# Reading a nanobody interface, change by change

The starting design is a 121-residue nanobody that sits against helices and neighbouring loops of an AbrB/MazE/SpoVT family DNA-binding domain-containing protein from Methanosarcinales.

Target: MVDNEVKDFINREDRDFRVCTSCSGPVLVPLDMARAKPSDIEIKVGDNTLFVSIVMARYTRRIHKSMLDQYMWLLENGQGCELD

Starting design: QVQLQESGGGLVQAGGSLRLSCAASGRTFSYLAMGWFRQAPGKEREFVAAISGSGRRTNYADSVKGRFTISRDNAKNTVYLQMNSLKPEDTAVYYCAAGLILYSADDAKYWGQGTQVTVSS

Computed backbone of the complex, before any changes:
Amino acid sequence: MVDNEVKDFINREDRDFRVCTSCSGPVLVPLDMARAKPSDIEIKVGDNTLFVSIVMARYTRRIHKSMLDQYMWLLENGQGCELD
Amino acid sequence: QVQLQESGGGLVQAGGSLRLSCAASGRTFSYLAMGWFRQAPGKEREFVAAISGSGRRTNYADSVKGRFTISRDNAKNTVYLQMNSLKPEDTAVYYCAAGLILYSADDAKYWGQGTQVTVSS
């Protein structure tokens, strides 16, 4: 399940995104920050694809708006560690 | 932290054109939606135009559609507002804004200081 705010953001950006893990928890990022993996779960959002790491898919049933908040934090503060 | 600096405002006759620029600091420019709001004396700040972080989607207030064009240049970390067929009603302070999504002023995370546009009849 993908929160409407996340769907809306992806549609307005009109590009693909990935949910993966940061130092501070789950985050939604564009693919140039974290490349999609063959093992990812794919969710269609309008004309775009949301990739979800298999690790994240095991522990969450819902792609929350908070992952957008984490993305904004990452943009403001930079990456301190790898995204996985 | 993103810092925004507007330029290009001034005095112009009705029917004329101006191009506003907004220079952004930082490497995250291409990930943020950018936009323009304006505020005339005694009025609330209103949405003018926005462009998505990807640059693939643009939105305009009805009052400026067909006259104003928003664009961005990621190489220069700059967003532009081309304003054509200016009317006295376009007179306002124009503010550059940035955020993940820009529907309204409440969505903006960063603001510039503003640039005055005055359209004489």

Numbering is sequential along each chain, with no antibody scheme. The binding loop CDR1 lies near the target's Asp32, Met33 and Leu75, CDR2 follows its Asn11–Arg15 stretch, and CDR3 meets Phe9, Tyr71, Met72 and Glu76. Every structure and binding verdict here is computed, not measured.

Each variant is compared with the parent, the best design so far. Changed residues are the binder's, and the partners they touch are the target's.

## 1. Positions 31 and 57

Problem: Tyr31 touches Pro30, Met33 and Leu75 and hydrogen-bonds to Asp32. Arg57 contacts Asn11 and Arg12 and salt-bridges Asp14. How does p.Tyr31Phe + p.Arg57Gly fare?

Solution: It ranks worse. Phe31 keeps Met33 and Leu75, and Gly57 makes a backbone bond with Arg12. Losing the bonds to both aspartates is the likely cost.

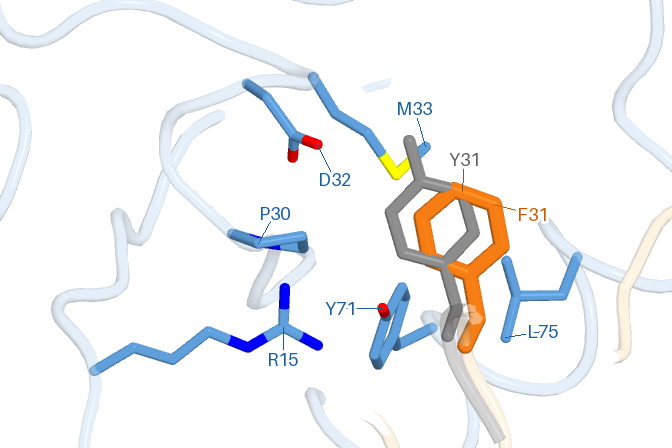
Position 31 in p.Tyr31Phe (old side chain gray, new orange) beside target Asp32, Met33 and Leu75 (blue). Here and below, any dashes link polar atoms that lie close in one sampled model; some don't hold up in repeat predictions, and the text doesn't count them.

## 2. Positions 31, 32, 52 and 56

Problem: Tyr31 bonds to Asp32, Leu32 touches Met72, Ser52 touches Glu13, and Arg56 bonds to Asp14's backbone. What follows p.Tyr31Trp + p.Leu32Glu + p.Ser52Gly + p.Arg56Asn?

Solution: Predicted binding is far worse, with no reliable placement. A charge beside nonpolar Met72 may contribute.

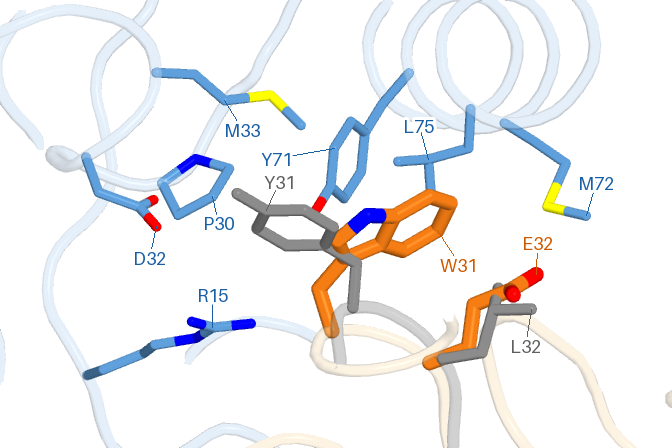
Changes p.Tyr31Trp + p.Leu32Glu, overlaid on the parent's pose, near target Asp32 and Met72.

## 3. Positions 31, 53, 54 and 100

Problem: Tyr31 bonds to Asp32, Gly53 and Ser54 bond to Glu13, and Leu100 rests against Phe9, Tyr71 and Met72. How does p.Tyr31Gln + p.Gly53Asp + p.Ser54Thr + p.Leu100Ile rank?

Solution: It ranks far worse, and its position is uncertain. Asp53 might repel Glu13, but no change is isolated.

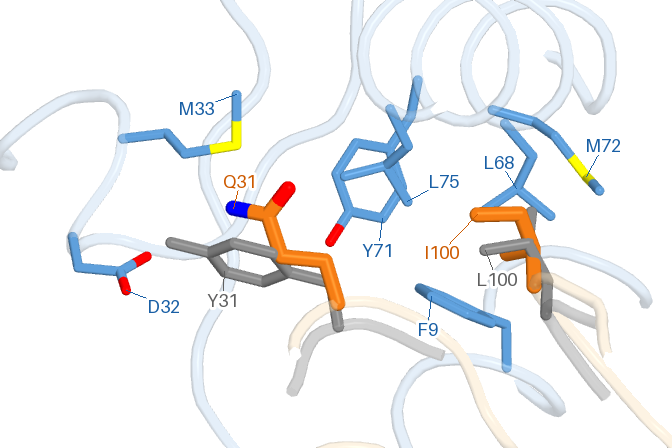
Changes p.Leu100Ile + p.Tyr31Gln near target Phe9, Asp32 and Met72.

## 4. Positions 31, 56, 101 and 103

Problem: Tyr31 bonds to Asp32, Arg56 touches Asp14, Ile101 meets Phe9, and Tyr103 meets Arg12. What does p.Tyr31Leu + p.Arg56Gly + p.Ile101Leu + p.Tyr103Thr do?

Solution: It is predicted to destabilize the complex greatly. No trustworthy arrangement emerges, so contacts cannot explain why.

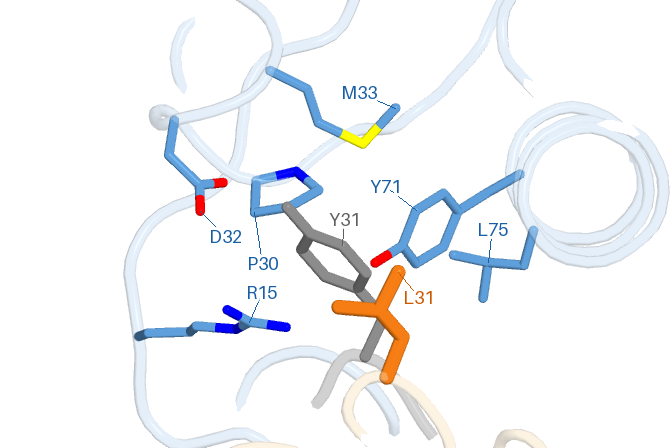
Change p.Tyr31Leu near target Asp32, Met33 and Leu75.

## 5. Positions 30, 32, 101 and 103

Problem: Ser30 grazes Arg15, while Leu32, Ile101 and Tyr103 touch Met72, Phe9 and Arg12 respectively. How does p.Ser30Tyr + p.Leu32Tyr + p.Ile101Leu + p.Tyr103His compare?

Solution: The variant is predicted to bind worse. Tyr30 bonds to Arg15, Tyr32 adds Leu75, Leu101 adds Arg12, and His103 bonds to Arg12. These gains leave the decline unexplained.

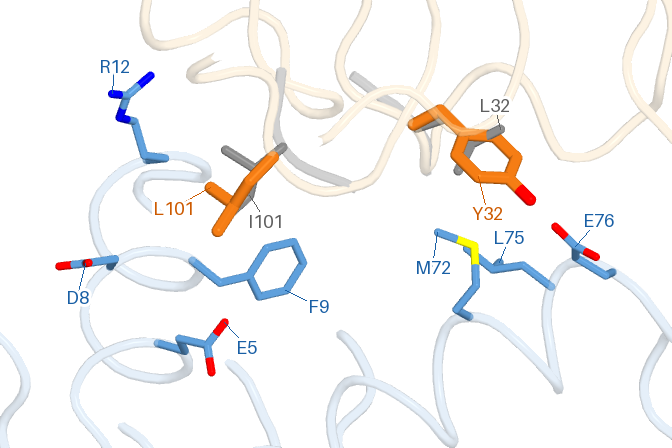
Changes p.Ile101Leu + p.Leu32Tyr near target Phe9, Arg12, Met72 and Leu75.

## 6. Positions 52, 56, 100 and 103

Problem: Ser52 touches Glu13, Arg56 holds Asp14's backbone, Leu100 meets Phe9, Tyr71 and Met72, and Tyr103 meets Arg12. What follows p.Ser52Thr + p.Arg56Gly + p.Leu100Val + p.Tyr103Arg?

Solution: The ranking is far worse. Thr52 adds Arg12 and Val100 keeps the same neighbours, but Gly56 and Arg103 find no stable partner. Those losses and valine's smaller surface may all matter.

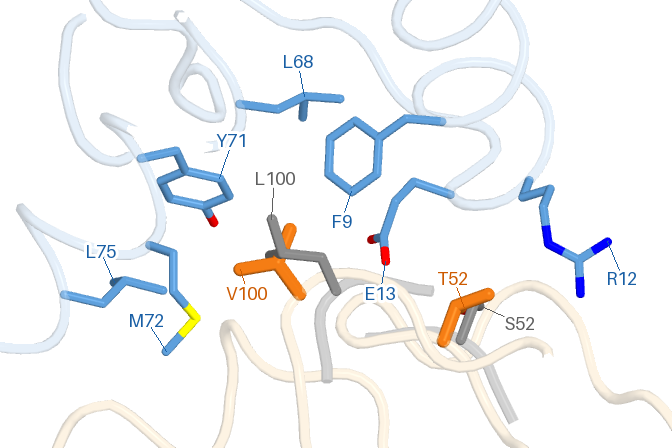
Changes p.Leu100Val + p.Ser52Thr near target Phe9, Arg12, Glu13 and Met72.

## 7. Positions 31 and 59

Problem: Tyr31 bonds to Asp32, and Asn59 only brushes Arg12. How does p.Tyr31Trp + p.Asn59Asp fare?

Solution: Predicted binding is worse. Asp59 salt-bridges Arg12, while Trp31 keeps the nonpolar contacts but loses Asp32, which may outweigh that gain.

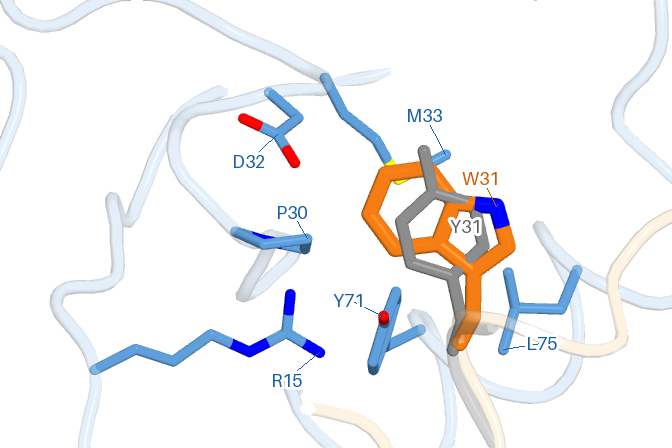
Change p.Tyr31Trp near target Pro30, Asp32 and Met33.

## 8. Positions 31, 54, 101 and 109

Problem: Tyr31 bonds to Asp32, Ser54 bonds to Glu13, Ile101 meets Phe9, and Lys109 touches Met72 and salt-bridges Glu76. What does p.Tyr31Arg + p.Ser54Thr + p.Ile101Leu + p.Lys109Arg do?

Solution: It is predicted to bind better and becomes the parent. Arg31 salt-bridges Asp32 and still lies against Met33 and Leu75, despite Arg15's like charge nearby. Thr54 adds packing against Glu13, Leu101 reaches Glu5, and Arg109 keeps lysine's partners. Charge pairing and closer packing plausibly share the credit.

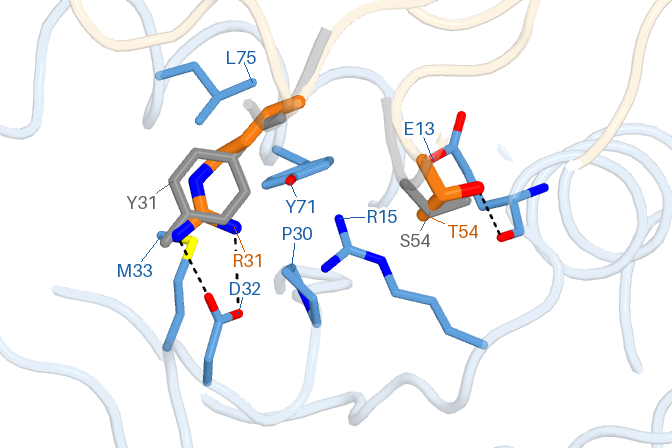
Changes p.Tyr31Arg + p.Ser54Thr near target Glu13, Arg15 and Asp32.

## 9. Positions 52 and 100

Problem: Ser52 touches Glu13 and bonds to Arg12's backbone. Leu100 now reaches Leu68 too. How does p.Ser52Tyr + p.Leu100Ile rank?

Solution: It ranks worse. Tyr52 bonds to Arg12, but the binder's Thr54 loses a bond to Glu13, and Ile100 misses Leu68. The bulky ring may displace CDR2.

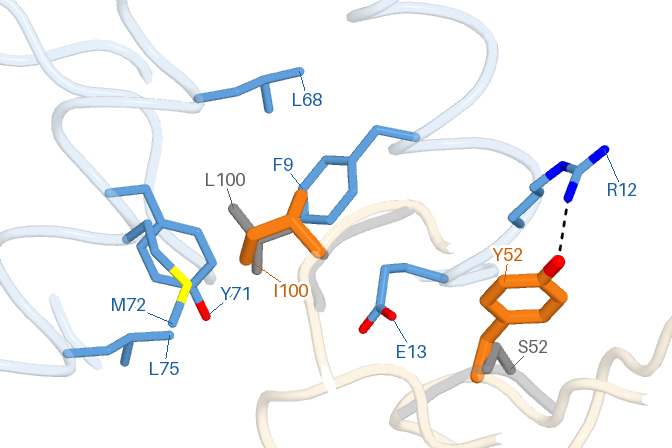
Changes p.Leu100Ile + p.Ser52Tyr near target Arg12, Glu13 and Leu68.

## 10. Positions 28, 54, 57 and 59

Problem: Thr28 touches Leu75, Thr54 bonds to Glu13, Arg57 salt-bridges Asp14, and Asn59 bonds to Arg12. What follows p.Thr28Met + p.Thr54Glu + p.Arg57Trp + p.Asn59Trp?

Solution: The set is predicted to destabilize the complex. Met28 adds Glu76 and Glu54 pairs with Arg15, but both tryptophans merely pack. Lost bonds to Arg12, Glu13 and Asp14 probably count for more.

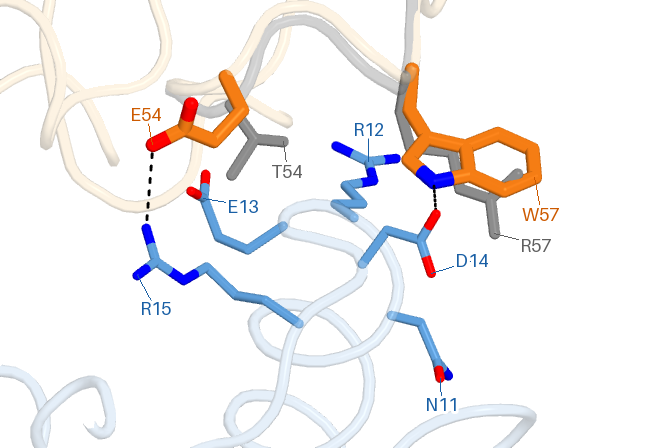
Changes p.Arg57Trp + p.Thr54Glu along target Asn11–Arg15.

## 11. Position 101

Problem: Leu101 lies against Glu5 and Phe9. What does p.Leu101Phe do?

Solution: It ranks worse. Phe101 reaches Leu68, but the binder's Leu100 loses that contact and its Tyr103 stops packing against Asp8. The ring seems to crowd its neighbours.

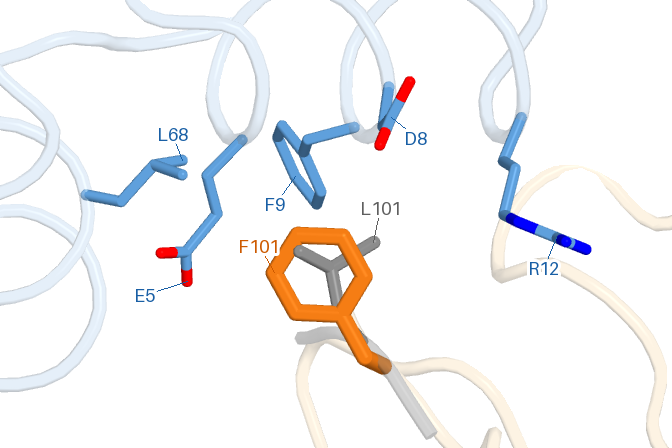
Change p.Leu101Phe near target Glu5, Phe9 and Leu68.

## 12. Positions 28, 52, 53 and 101

Problem: Thr28 touches Leu75, Ser52 and Gly53 bond to Arg12 and Glu13 respectively, and Leu101 meets Glu5 and Phe9. How does p.Thr28Asn + p.Ser52Tyr + p.Gly53Glu + p.Leu101Met compare?

Solution: It is predicted to bind far worse. Asn28 bonds to Leu75's backbone, Tyr52 bonds to Arg12, and Met101 loses Glu5. Glu53 pairs with Arg15 but sits near like-charged Glu13. CDR2's bonds to the Glu13 and Asp14 backbone vanish, suggesting a dislodged loop.

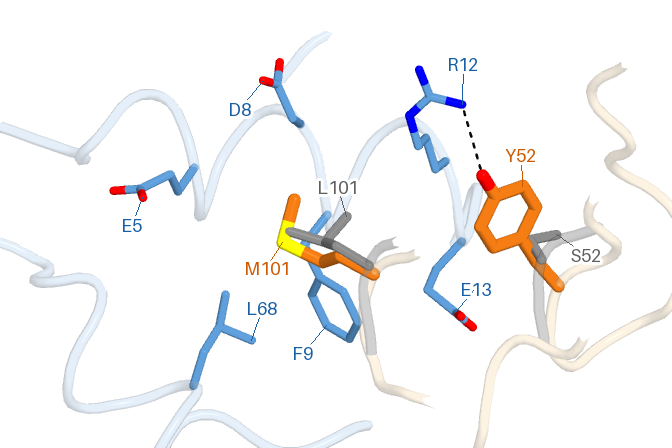
Changes p.Leu101Met + p.Ser52Tyr near target Phe9, Arg12 and Glu13.

## 13. Position 103

Problem: Tyr103 bonds to Asp8 and touches Arg12. What follows p.Tyr103Met?

Solution: The ranking is essentially unchanged, and the parent stays. Met103 keeps only Arg12, so the Asp8 bond appears dispensable.

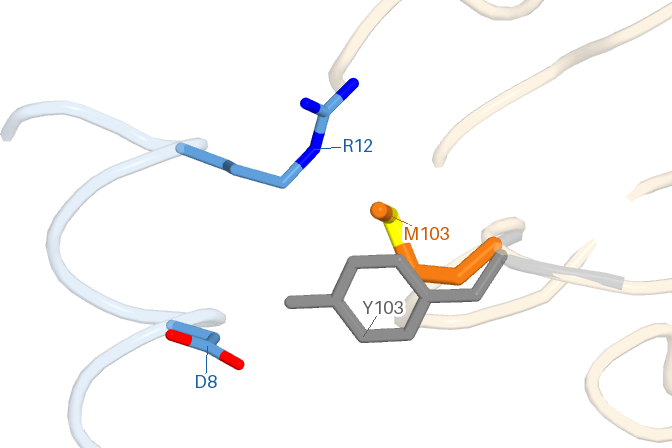
Change p.Tyr103Met near target Asp8 and Arg12.

## 14. Positions 54 and 57

Problem: Thr54 bonds to Glu13, and Arg57 salt-bridges Asp14. How does p.Thr54His + p.Arg57Asn fare?

Solution: Predicted binding is worse. His54 bonds to Arg15 and Asn57 to Arg12's backbone, apparently poor substitutes for the lost links to the acidic pair.

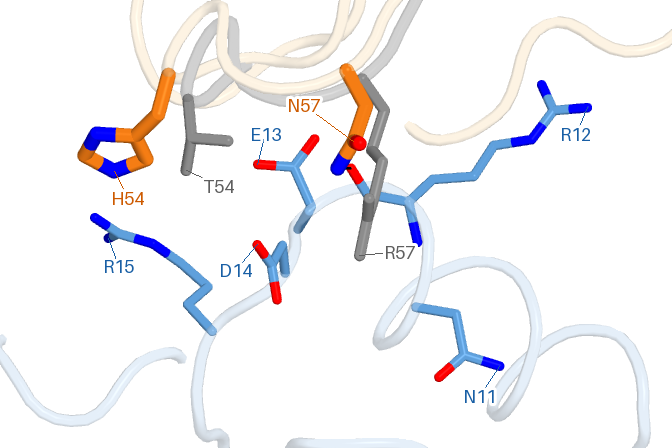
Changes p.Arg57Asn + p.Thr54His along target Asn11–Arg15.

## 15. Positions 31, 32, 57 and 100

Problem: Arg31 and Arg57 salt-bridge Asp32 and Asp14 respectively, while Leu32 and Leu100 touch Met72. What does p.Arg31Tyr + p.Leu32Ile + p.Arg57Pro + p.Leu100Met do?

Solution: It ranks far worse and has no dependable placement. Removing both charges may contribute, as may proline's rigid backbone.

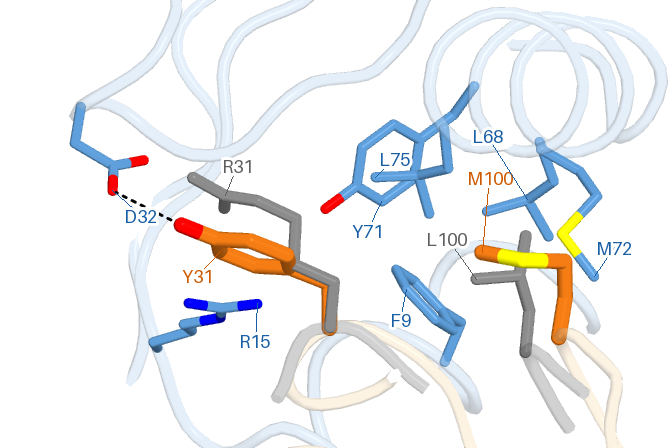
Changes p.Arg31Tyr + p.Leu100Met near target Phe9, Asp32 and Met72.

## 16. Position 100

Problem: Leu100 sits among Phe9, Leu68, Tyr71 and Met72. How does p.Leu100Phe compare?

Solution: This change is predicted to stabilize the complex and is carried forward. Phe100 keeps those neighbours and adds Leu75, probably filling the hydrophobic patch more completely.

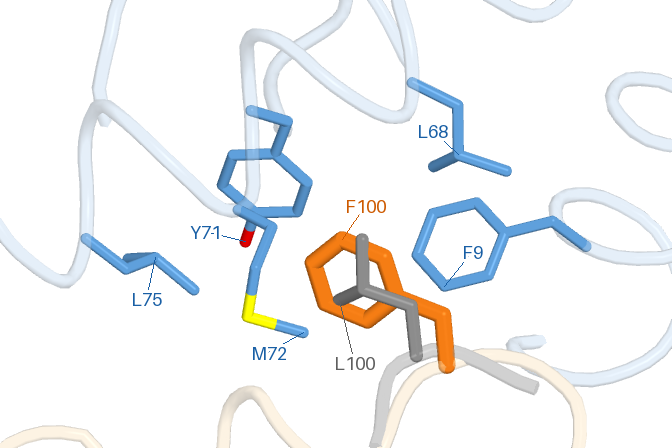
Change p.Leu100Phe among target Phe9, Leu68, Tyr71, Met72 and Leu75.

## 17. Positions 56 and 103

Problem: Arg56 bonds to Asp14's backbone, and Tyr103 bonds to Asp8 and touches Arg12. What follows p.Arg56Lys + p.Tyr103Arg?

Solution: The pair ranks better and both changes are kept. Lys56 preserves the Asp14 contacts, while Arg103 salt-bridges Glu5. That bridge may help, but it is absent in variant 6, so it seems to depend on the surrounding residues.

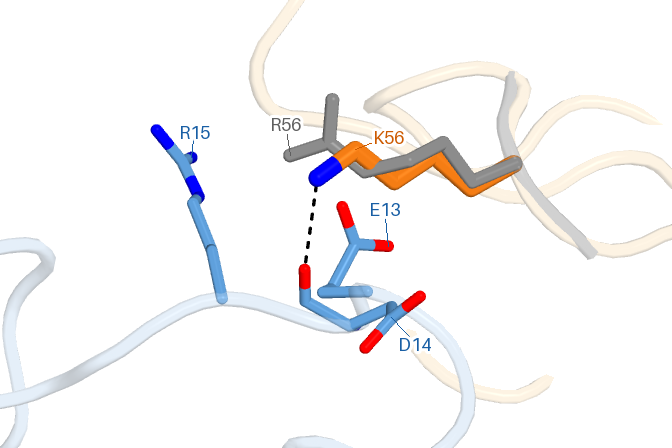
Change p.Arg56Lys near target Glu13, Asp14 and Arg15.

## 18. Positions 31, 54, 57 and 110

Problem: Arg31 salt-bridges Asp32, Thr54 bonds to Glu13, Arg57 salt-bridges Asp14, and Tyr110 bonds to Glu76. How does p.Arg31Tyr + p.Thr54His + p.Arg57Tyr + p.Tyr110Ala fare?

Solution: It is predicted to bind far worse. Tyr31 bonds to Asp32 and His54 to Glu13's backbone, but Tyr57 touches only Arg12 and Ala110 loses Glu76. The binder's Lys56 switches to a salt bridge with Asp14, apparently too little to offset the lost polar links.

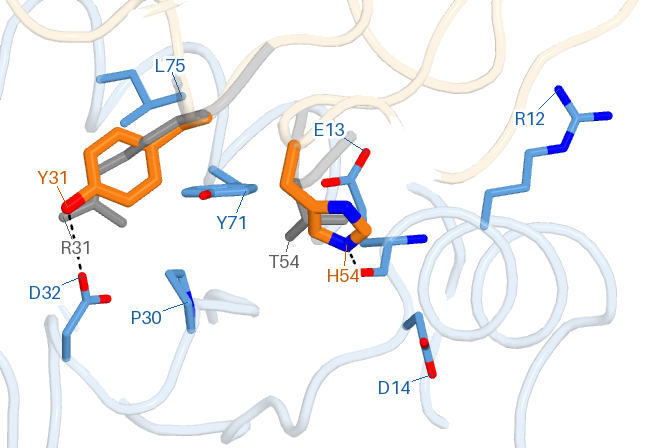
Changes p.Arg31Tyr + p.Thr54His near target Glu13 and Asp32.

## What the predictions favor

Variant 17 is the best design, ranking far better than the start with a confidently predicted interface. It carries p.Tyr31Arg + p.Ser54Thr + p.Arg56Lys + p.Leu100Phe + p.Ile101Leu + p.Tyr103Arg + p.Lys109Arg.

Final design: QVQLQESGGGLVQAGGSLRLSCAASGRTFSRLAMGWFRQAPGKEREFVAAISGTGKRTNYADSVKGRFTISRDNAKNTVYLQMNSLKPEDTAVYYCAAGFLLRSADDARYWGQGTQVTVSS

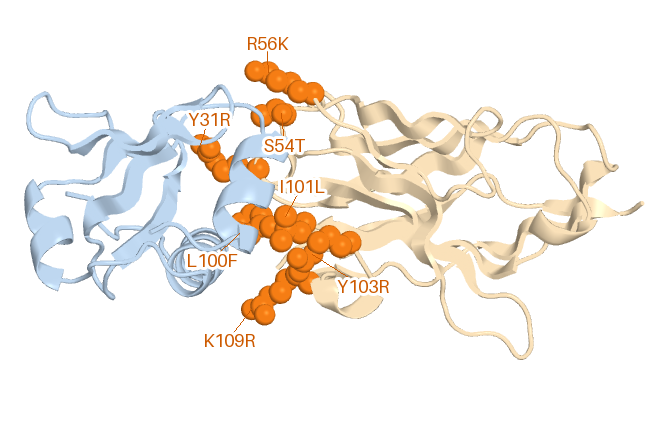
The final complex, target pale blue and binder pale orange, with side chains that differ from the start as orange spheres.

The predictions favor a hydrophobic centre, with the binder's Phe100 against the target's Phe9, Leu68, Tyr71, Met72 and Leu75, flanked by leucines at binder positions 32 and 101. Around it, arginines at 31, 57, 103 and 109 pair with the target's Asp32, Asp14, Glu5 and Glu76 respectively. The binder's Tyr110 also bonds to Glu76, and its small Ser52, Gly53 and Thr54, together with Lys56, follow the target's Arg12–Asp14 stretch.

The models disfavor phenylalanine at binder position 101. Less certainly, since these changes come in groups, they argue against bulky or acidic residues at 52–54, glycine at 56, and giving up the Asp32 bond at 31 or the positive charge at 57.